Engineer: How does a small helical binder grip a greasy patch edged with positive charge? The target is a bacterial thioesterase.

Target sequence: MANETATYRGWKKLPDNRLGHALFSVGMIARVPYFGTVVPNVVRLEPGLCEVTAPKWFGIHNHLGTFHAIAACNLAEVAMGMLSEATVPTSHRWIPKAMNVQYLAKAESGLRAVAKLERIPDFAAVTEGTEMVVPISIYDKHGVEVVHADITTWVTPK

Starting minibinder: QSEEEREEIAFDRMFQYFAEWLKAVERKGLDTNSDETFREVRALRMRVQAEAGGDYEAGGRRLLRIVAQ

This is the structural model for those sequences.
């Protein structure tokens, strides 16, 4: 609790239902307006895990009706950013360093991004810097993985 | 107090306003799970995005006023 970000504390203050999730997303967009372009809705957030949805809407598609590739990358950034806010204590800071993205299938529906760490680093042992690689799988409405991203973050003490 | 620290405090207060708003809605017996309520929160999201500023506490107060209407 003492080392938790305001973002994660805010998530925990709100009820775990549709309205609480929507209000959390308003708070996230207020802080990071660019994230709002994919209309994100965080539905699960805890240390090492974030799930976020984005609807299909006319401004997010290319002319062929598929979810724009760069918008999918923005959704992956949302998932990584919120996971990092729930995982990295306030004794440390994080910043994205690199992204590797694979476009695996056509993204023709709204999407659900799942960021999940296999292991949460021992941040107390991080005295200079460490990489924290956040894998994100993005699924369509049928459960098909359409995008996979690995976002490398650089985590340092404050 | 650093700028980063001030922003974190303001952001925390914004979520406090959201939580207080939800409790007030529940006390009044309003249906927080209705599609109408959810549509209003989505419309507010779009407005907040369009009007974005760095004053998170004021943003939270604005959200409370808009949703309470």
């Amino acid at each position: 609790m003492a080392n938790e970000t305001a973002t994660y504390r805010g998530w925990k203050k709100l009820p775990d239902n549709r309205l609480g999730h929507a209000l959390f997303s308003v708070g996230m967009i207020a802080r990071v307006p660019y994230f709002g372009t994919v209309v994100p809705n965080v539905v699960r957030l805890e240390p090492g895990l974030c799930e976020v949805t984005a609807p299909k809407w006319f401004g997010i598609h290319n002319h062929l009706g598929t979810f724009h590739a760069i918008a999918a990358c923005n959704l992956a950034e949302v998932a990584m950013g919120m996971l990092s806010e729930a995982t990295v204590p306030t004794s440390h800071r994080w910043i994205p360093k690199a992204m590797n993205v694979q476009y695996l299938a056509k993204a023709e529906s709204g999407l659900r991004a799942v960021a999940k760490l296999e292991r949460i680093p021992d941040f107390a042992a991080v005295t200079e810097g460490t990489e924290m690689v956040v894998p994100i799988s993005i699924y369509d409405k049928h459960g098909v993985e359409v995008v996979h991203a690995d976002i490398t973050t650089w985590v340092t003490p404050k | 107090q650093s700028e980063e620290e001030r922003e974190e405090i303001a952001f925390d207060r914004m979520f406090q306003y959201f939580a207080e708003w939800l409790k007030a809605v529940e006390r009044k017996g309003l249906d927080t799970n209705s599609d109408e309520t959810f549509r209003e929160v989505r419309a507010l999201r779009m407005r907040v995005q369009a009007e974005a500023g760095g004053d998170y506490e004021a943003g939270g107060r604005r959200l409370l006023r808009i949703v309470a209407q």

Analyst: It has to fit nonpolar side chains against helices rich in glycine, alanine and leucine while accommodating the nearby arginines and lysines. The structures here are computed rather than measured, so every binding effect is a prediction. Each variant is built on the best design so far, the incumbent, and compared with it.

Engineer: Does Q49M improve the binder's affinity?

Analyst: No, predicted affinity is steady. Q49, on the binder's second helix, rests against target I29 and G36, whereas methionine only grazes I29. The greasier side chain finds no extra packing, and the starting design remains the incumbent.

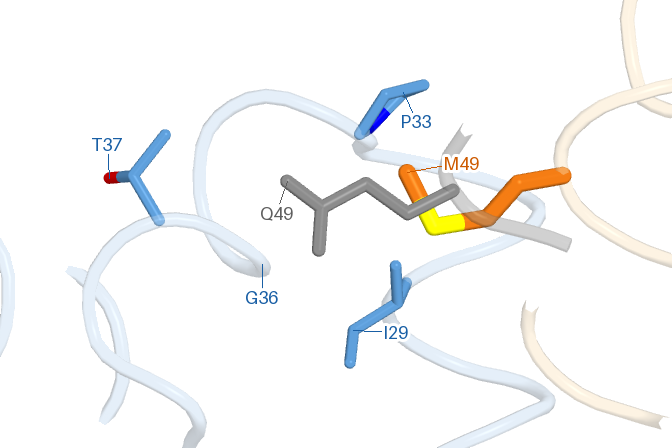
Q49M near target I29 and G36, with the old side chain gray, the new one orange and target residues blue. In every panel, a dashed line is a polar contact in that particular model; the text goes by what most predictions agree on, which may be fewer bonds.

Engineer: Does R45A weaken the interaction?

Analyst: No, the modeled interaction tightens greatly. On the second helix, arginine lies against target V26 and I29, while alanine keeps only V26. Contacts shift elsewhere too: binder N33 gains a backbone hydrogen bond to target R18, while binder V48 leaves target A30. Removing a bulky charge from a nonpolar surface may let the binder settle differently. R45A is carried forward.

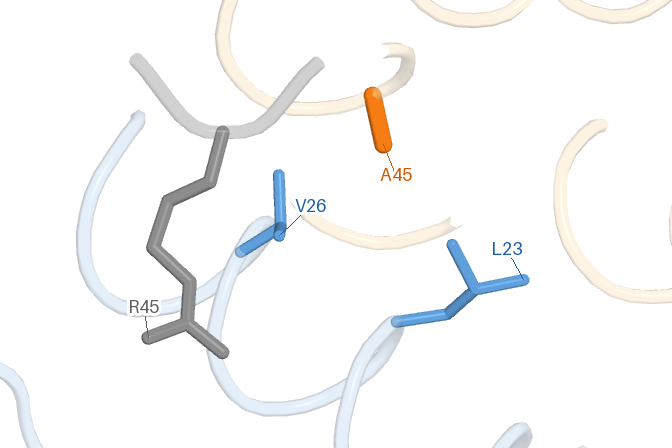
R45A near target L23 and V26, with the old binder laid onto the new pose.

Engineer: Would L22I be a gain or a loss for binding?

Analyst: A predicted loss, so leucine stays. Either side chain reaches from the first helix to target P15, L19 and L23, so local contacts don't explain it. Losses elsewhere, including binder F18's contact with target V26, may contribute.

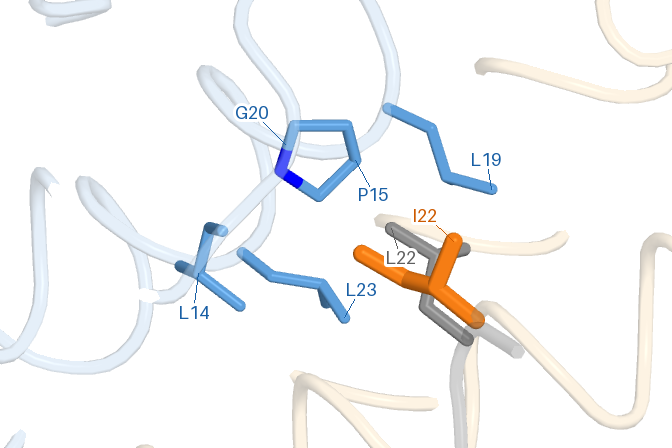
L22I beside target P15, L19 and L23.

Engineer: Is E7R/D12E/Y56H likely to strengthen binding?

Analyst: No, it is predicted to weaken it greatly, and is dropped. Binder position 7 still only brushes target R31, E12 retains the salt bridges to target R9 and K13, and H56, on the third helix, adds a hydrogen bond to target A30's backbone. However, binder E4 loses its bridges to target R93 and K158. Reversing a charge near an arginine could hurt, but no substitution is isolated.

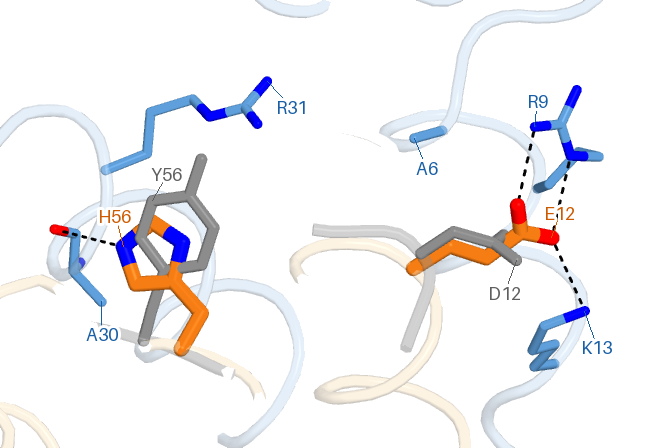
D12E and Y56H with target R9, K13, A30 and R31.

Engineer: Following W21T/T32P/F38V, how does the binder compare with the incumbent?

Analyst: It is predicted to bind better, and all three substitutions are kept. On the first helix, T21 gives up tryptophan's contact with target L23. In the loop, P32 keeps threonine's contact with target L19, adds N17, and makes a backbone-to-backbone hydrogen bond with L19. On the second helix, V38 holds target R18 and trades A22 and N41 for L19. Proline may steady the loop while the smaller neighbors let it approach, though the credit belongs to the set.

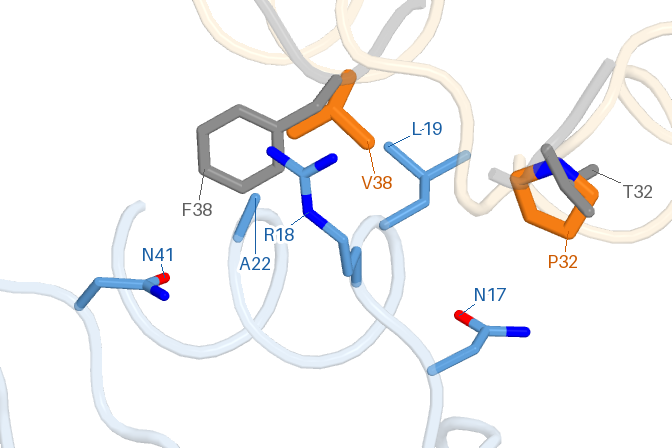
F38V and T32P around target N17, R18 and L19.

Engineer: Is D12R/M14V/F15R tolerated without loss of affinity?

Analyst: No, predicted affinity falls sharply, and the incumbent stands. Along the first helix, R12 loses the salt bridges to target R9 and K13, and V14 loses target G27. R15 keeps target G10 and F24 but lets go of L14 and G27. Two new arginines facing a basic edge, together with thinner packing, plausibly explain the drop.

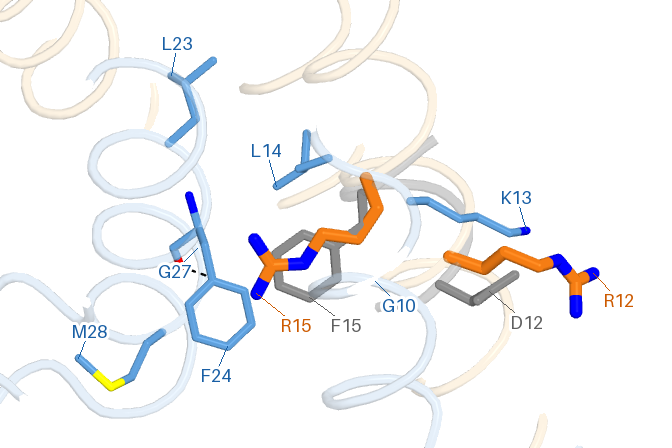
F15R and D12R near target G10, K13, L14, F24 and G27.

Engineer: Can you tell me whether R42Y improves affinity?

Analyst: Computed affinity holds level, so arginine stays. This second-helix position swaps target A22 for V26, apparently an even exchange of nonpolar contacts.

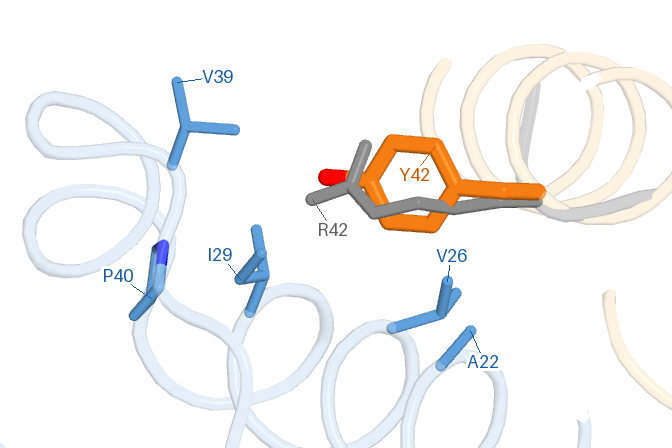
R42Y near target A22 and V26.

Engineer: Does F11Y weaken the interaction?

Analyst: No, the modeled interaction is essentially unaffected. Both rings, on the first helix, sit against target A6, T7, G27 and R31. Tyrosine adds hydrogen bonds to the target backbone at G27 and M28, which may only repay the cost of taking its hydroxyl out of water. F11 stays.

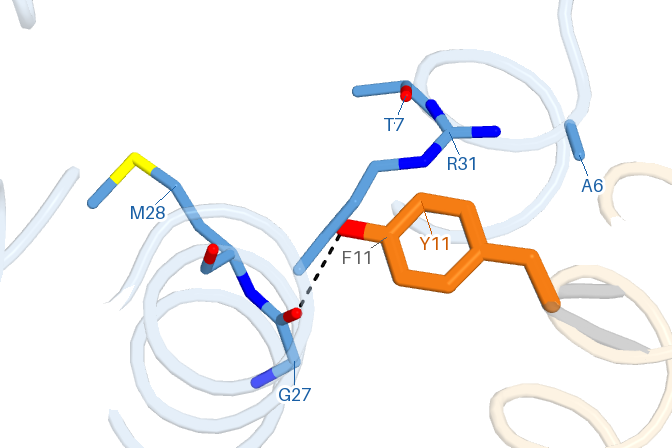
F11Y among target A6, T7, G27, M28 and R31.

Engineer: Would L22V be a gain or a loss?

Analyst: Neither, by prediction, and it is not kept. The shorter valine retains target P15 and L19 but no longer reaches L23. Binder T21 picks up that contact, perhaps compensating.

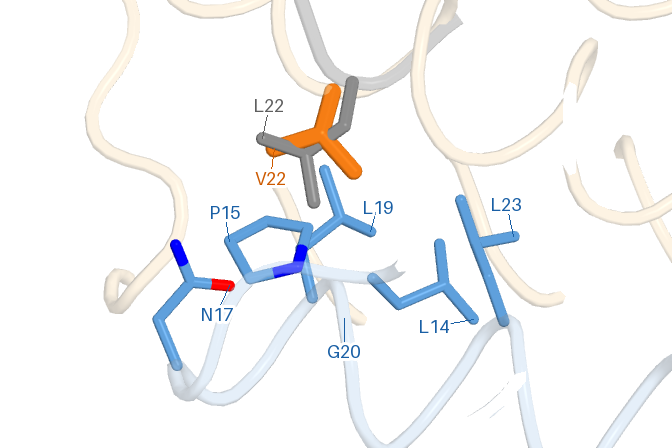
L22V beside target P15, L19 and L23.

Engineer: Is L22I likely to strengthen binding on the present incumbent?

Analyst: No, it is expected to be neutral, and leucine remains. Isoleucine again preserves the contacts with target P15, L19 and L23. It ranks worse before W21T/T32P/F38V, so its cost seems to depend on its neighbors.

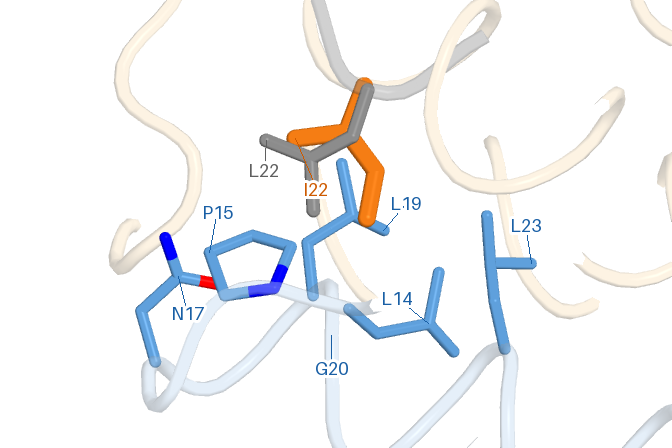
L22I with target P15, N17, L19 and L23.

Engineer: After E4L/E7D/F18L, how does the binder compare?

Analyst: It binds comparably in the model, leaving the incumbent in place. On the first helix, L4 forfeits the salt bridge to target K158, while D7 forms one with target R31. L18 keeps target L23 but loses V26. The gains and losses may offset each other.

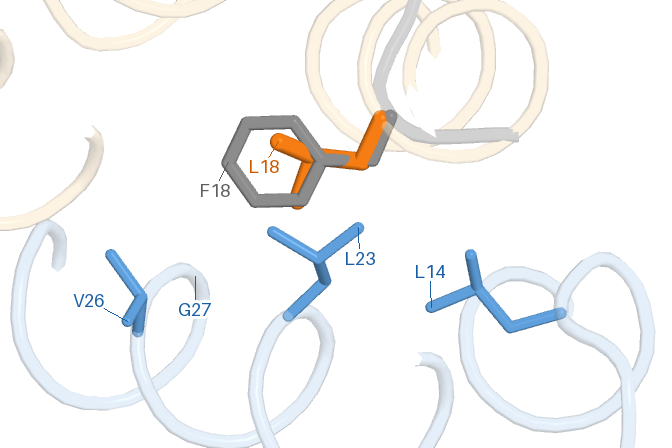
F18L near target L23 and V26.

Engineer: Is F11Y/M14T/Q16Y tolerated?

Analyst: Yes, with predicted affinity unchanged, though it is not adopted. Y11 again bonds to the backbone of target G27 and M28. Further along that helix, T14 loses methionine's contact with target G27, and Y16 only skims target K13, where glutamine packs. Neither of those contacts looks essential in this combination.

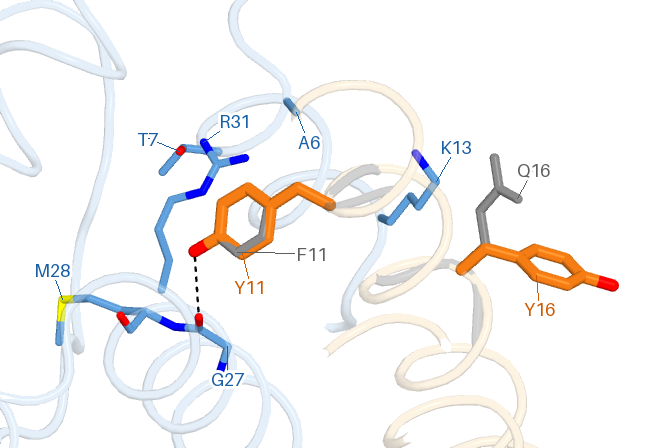
F11Y and Q16Y with target K13, G27, M28 and R31.

Engineer: Does F15T improve affinity?

Analyst: No, predicted affinity is steady, and F15 stays. Its ring spans target G10, L14, F24 and G27, while threonine keeps only G10 and hydrogen-bonds to target K13. That bond may help, but the contacts don't fully explain why shedding so much packing costs so little.

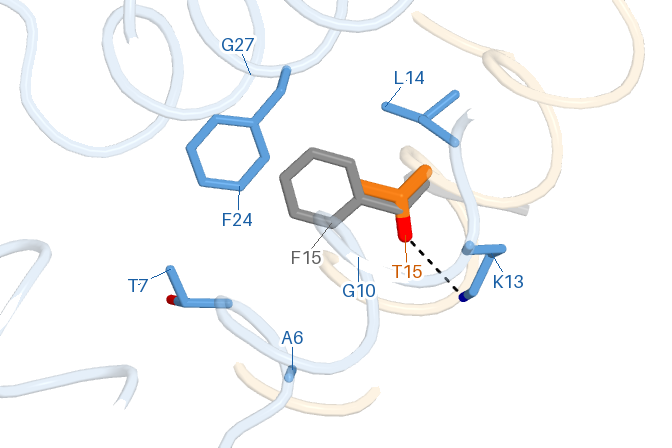
F15T among target G10, K13, L14, F24 and G27.

Engineer: Does D12E/E26W/D35R weaken the interaction?

Analyst: No, the computed interaction hardly changes, and the incumbent holds. E12 preserves the bridges to target R9 and K13. W26, late in the first helix, loses a faint contact with target N17, and R35, on the second, gives up aspartate's bridge to target R18. This suggests that D12E alone does not account for the drop with E7R/D12E/Y56H.

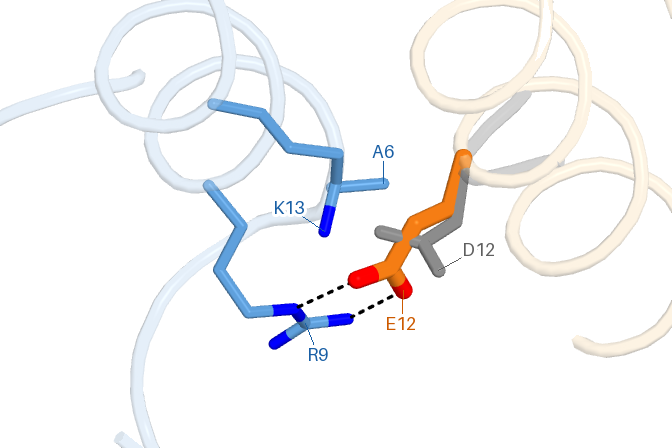
D12E beside target A6, R9 and K13.

Engineer: Would F18N/E26Q/V38I be a gain or a loss?

Analyst: Neither one in the predictions, so none is kept. N18 replaces the ring's packing against target L23 and V26 with a hydrogen bond to L23's backbone, possibly a fair trade. Q26 has no lasting target contact, and I38 covers target R18 and L19 as valine does.

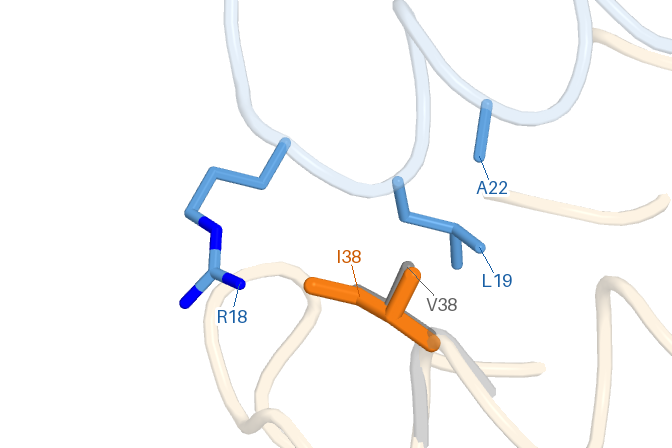
V38I near target R18, L19 and A22.

Engineer: Is F11K likely to strengthen binding?

Analyst: No, it is predicted to be neutral, and F11 stays. Lysine keeps only the packing against target A6 and brings a like charge near target R31. That arginine loses its bridge to binder E8 but gains one to binder E7, which may soften the penalty.

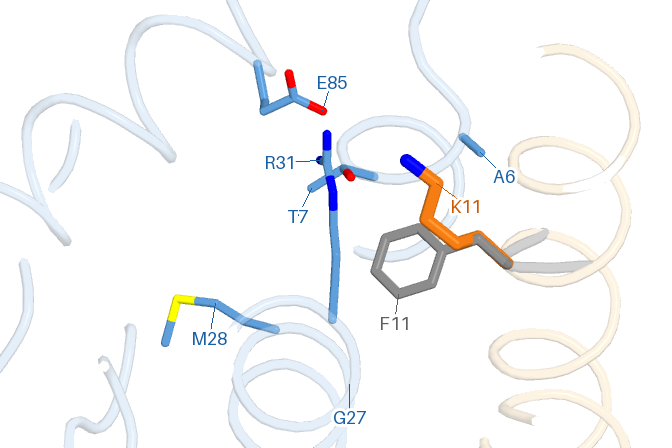
F11K near target A6, T7, G27 and R31.

Engineer: Which design ranks best overall?

Analyst: The one carrying W21T/T32P/F38V/R45A. It is predicted to bind far better than the start, with a confidently modeled interface.

Final sequence: QSEEEREEIAFDRMFQYFAETLKAVERKGLDPNSDETVREVRALAMRVQAEAGGDYEAGGRRLLRIVAQ

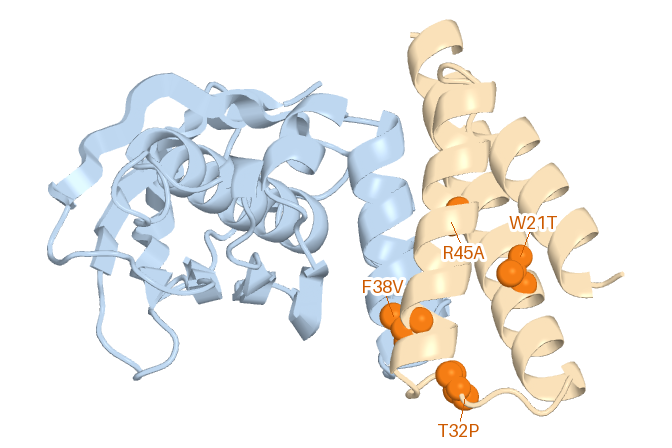
The final complex, with the target pale blue, the binder pale orange and side chains that differ from the start as orange spheres.

Engineer: What does this target want from a binder?

Analyst: Most clearly, the predictions favor small, nonpolar alanine over arginine at binder position 45, facing target V26. They also favor binder T21, P32 and V38 as a set, with the loop hydrogen-bonded to the backbone of target R18 and L19.

Binder F11, F15, F18 and L22 cover the nonpolar patch. Each phenylalanine can give way to a polar residue in some variant at little predicted cost, though nothing shows that all three can go together. Leucine is the safest choice at 22.

At the basic edge, the predictions favor keeping an acid at binder position 12, opposite target R9 and K13, while the bridges from binder E4 and D35 appear dispensable. Avoid combinations that put arginine on the first helix at 7, or at 12 and 15. Both large predicted losses include such substitutions, although neither isolates them, and F11K shows that positive charge is sometimes tolerated.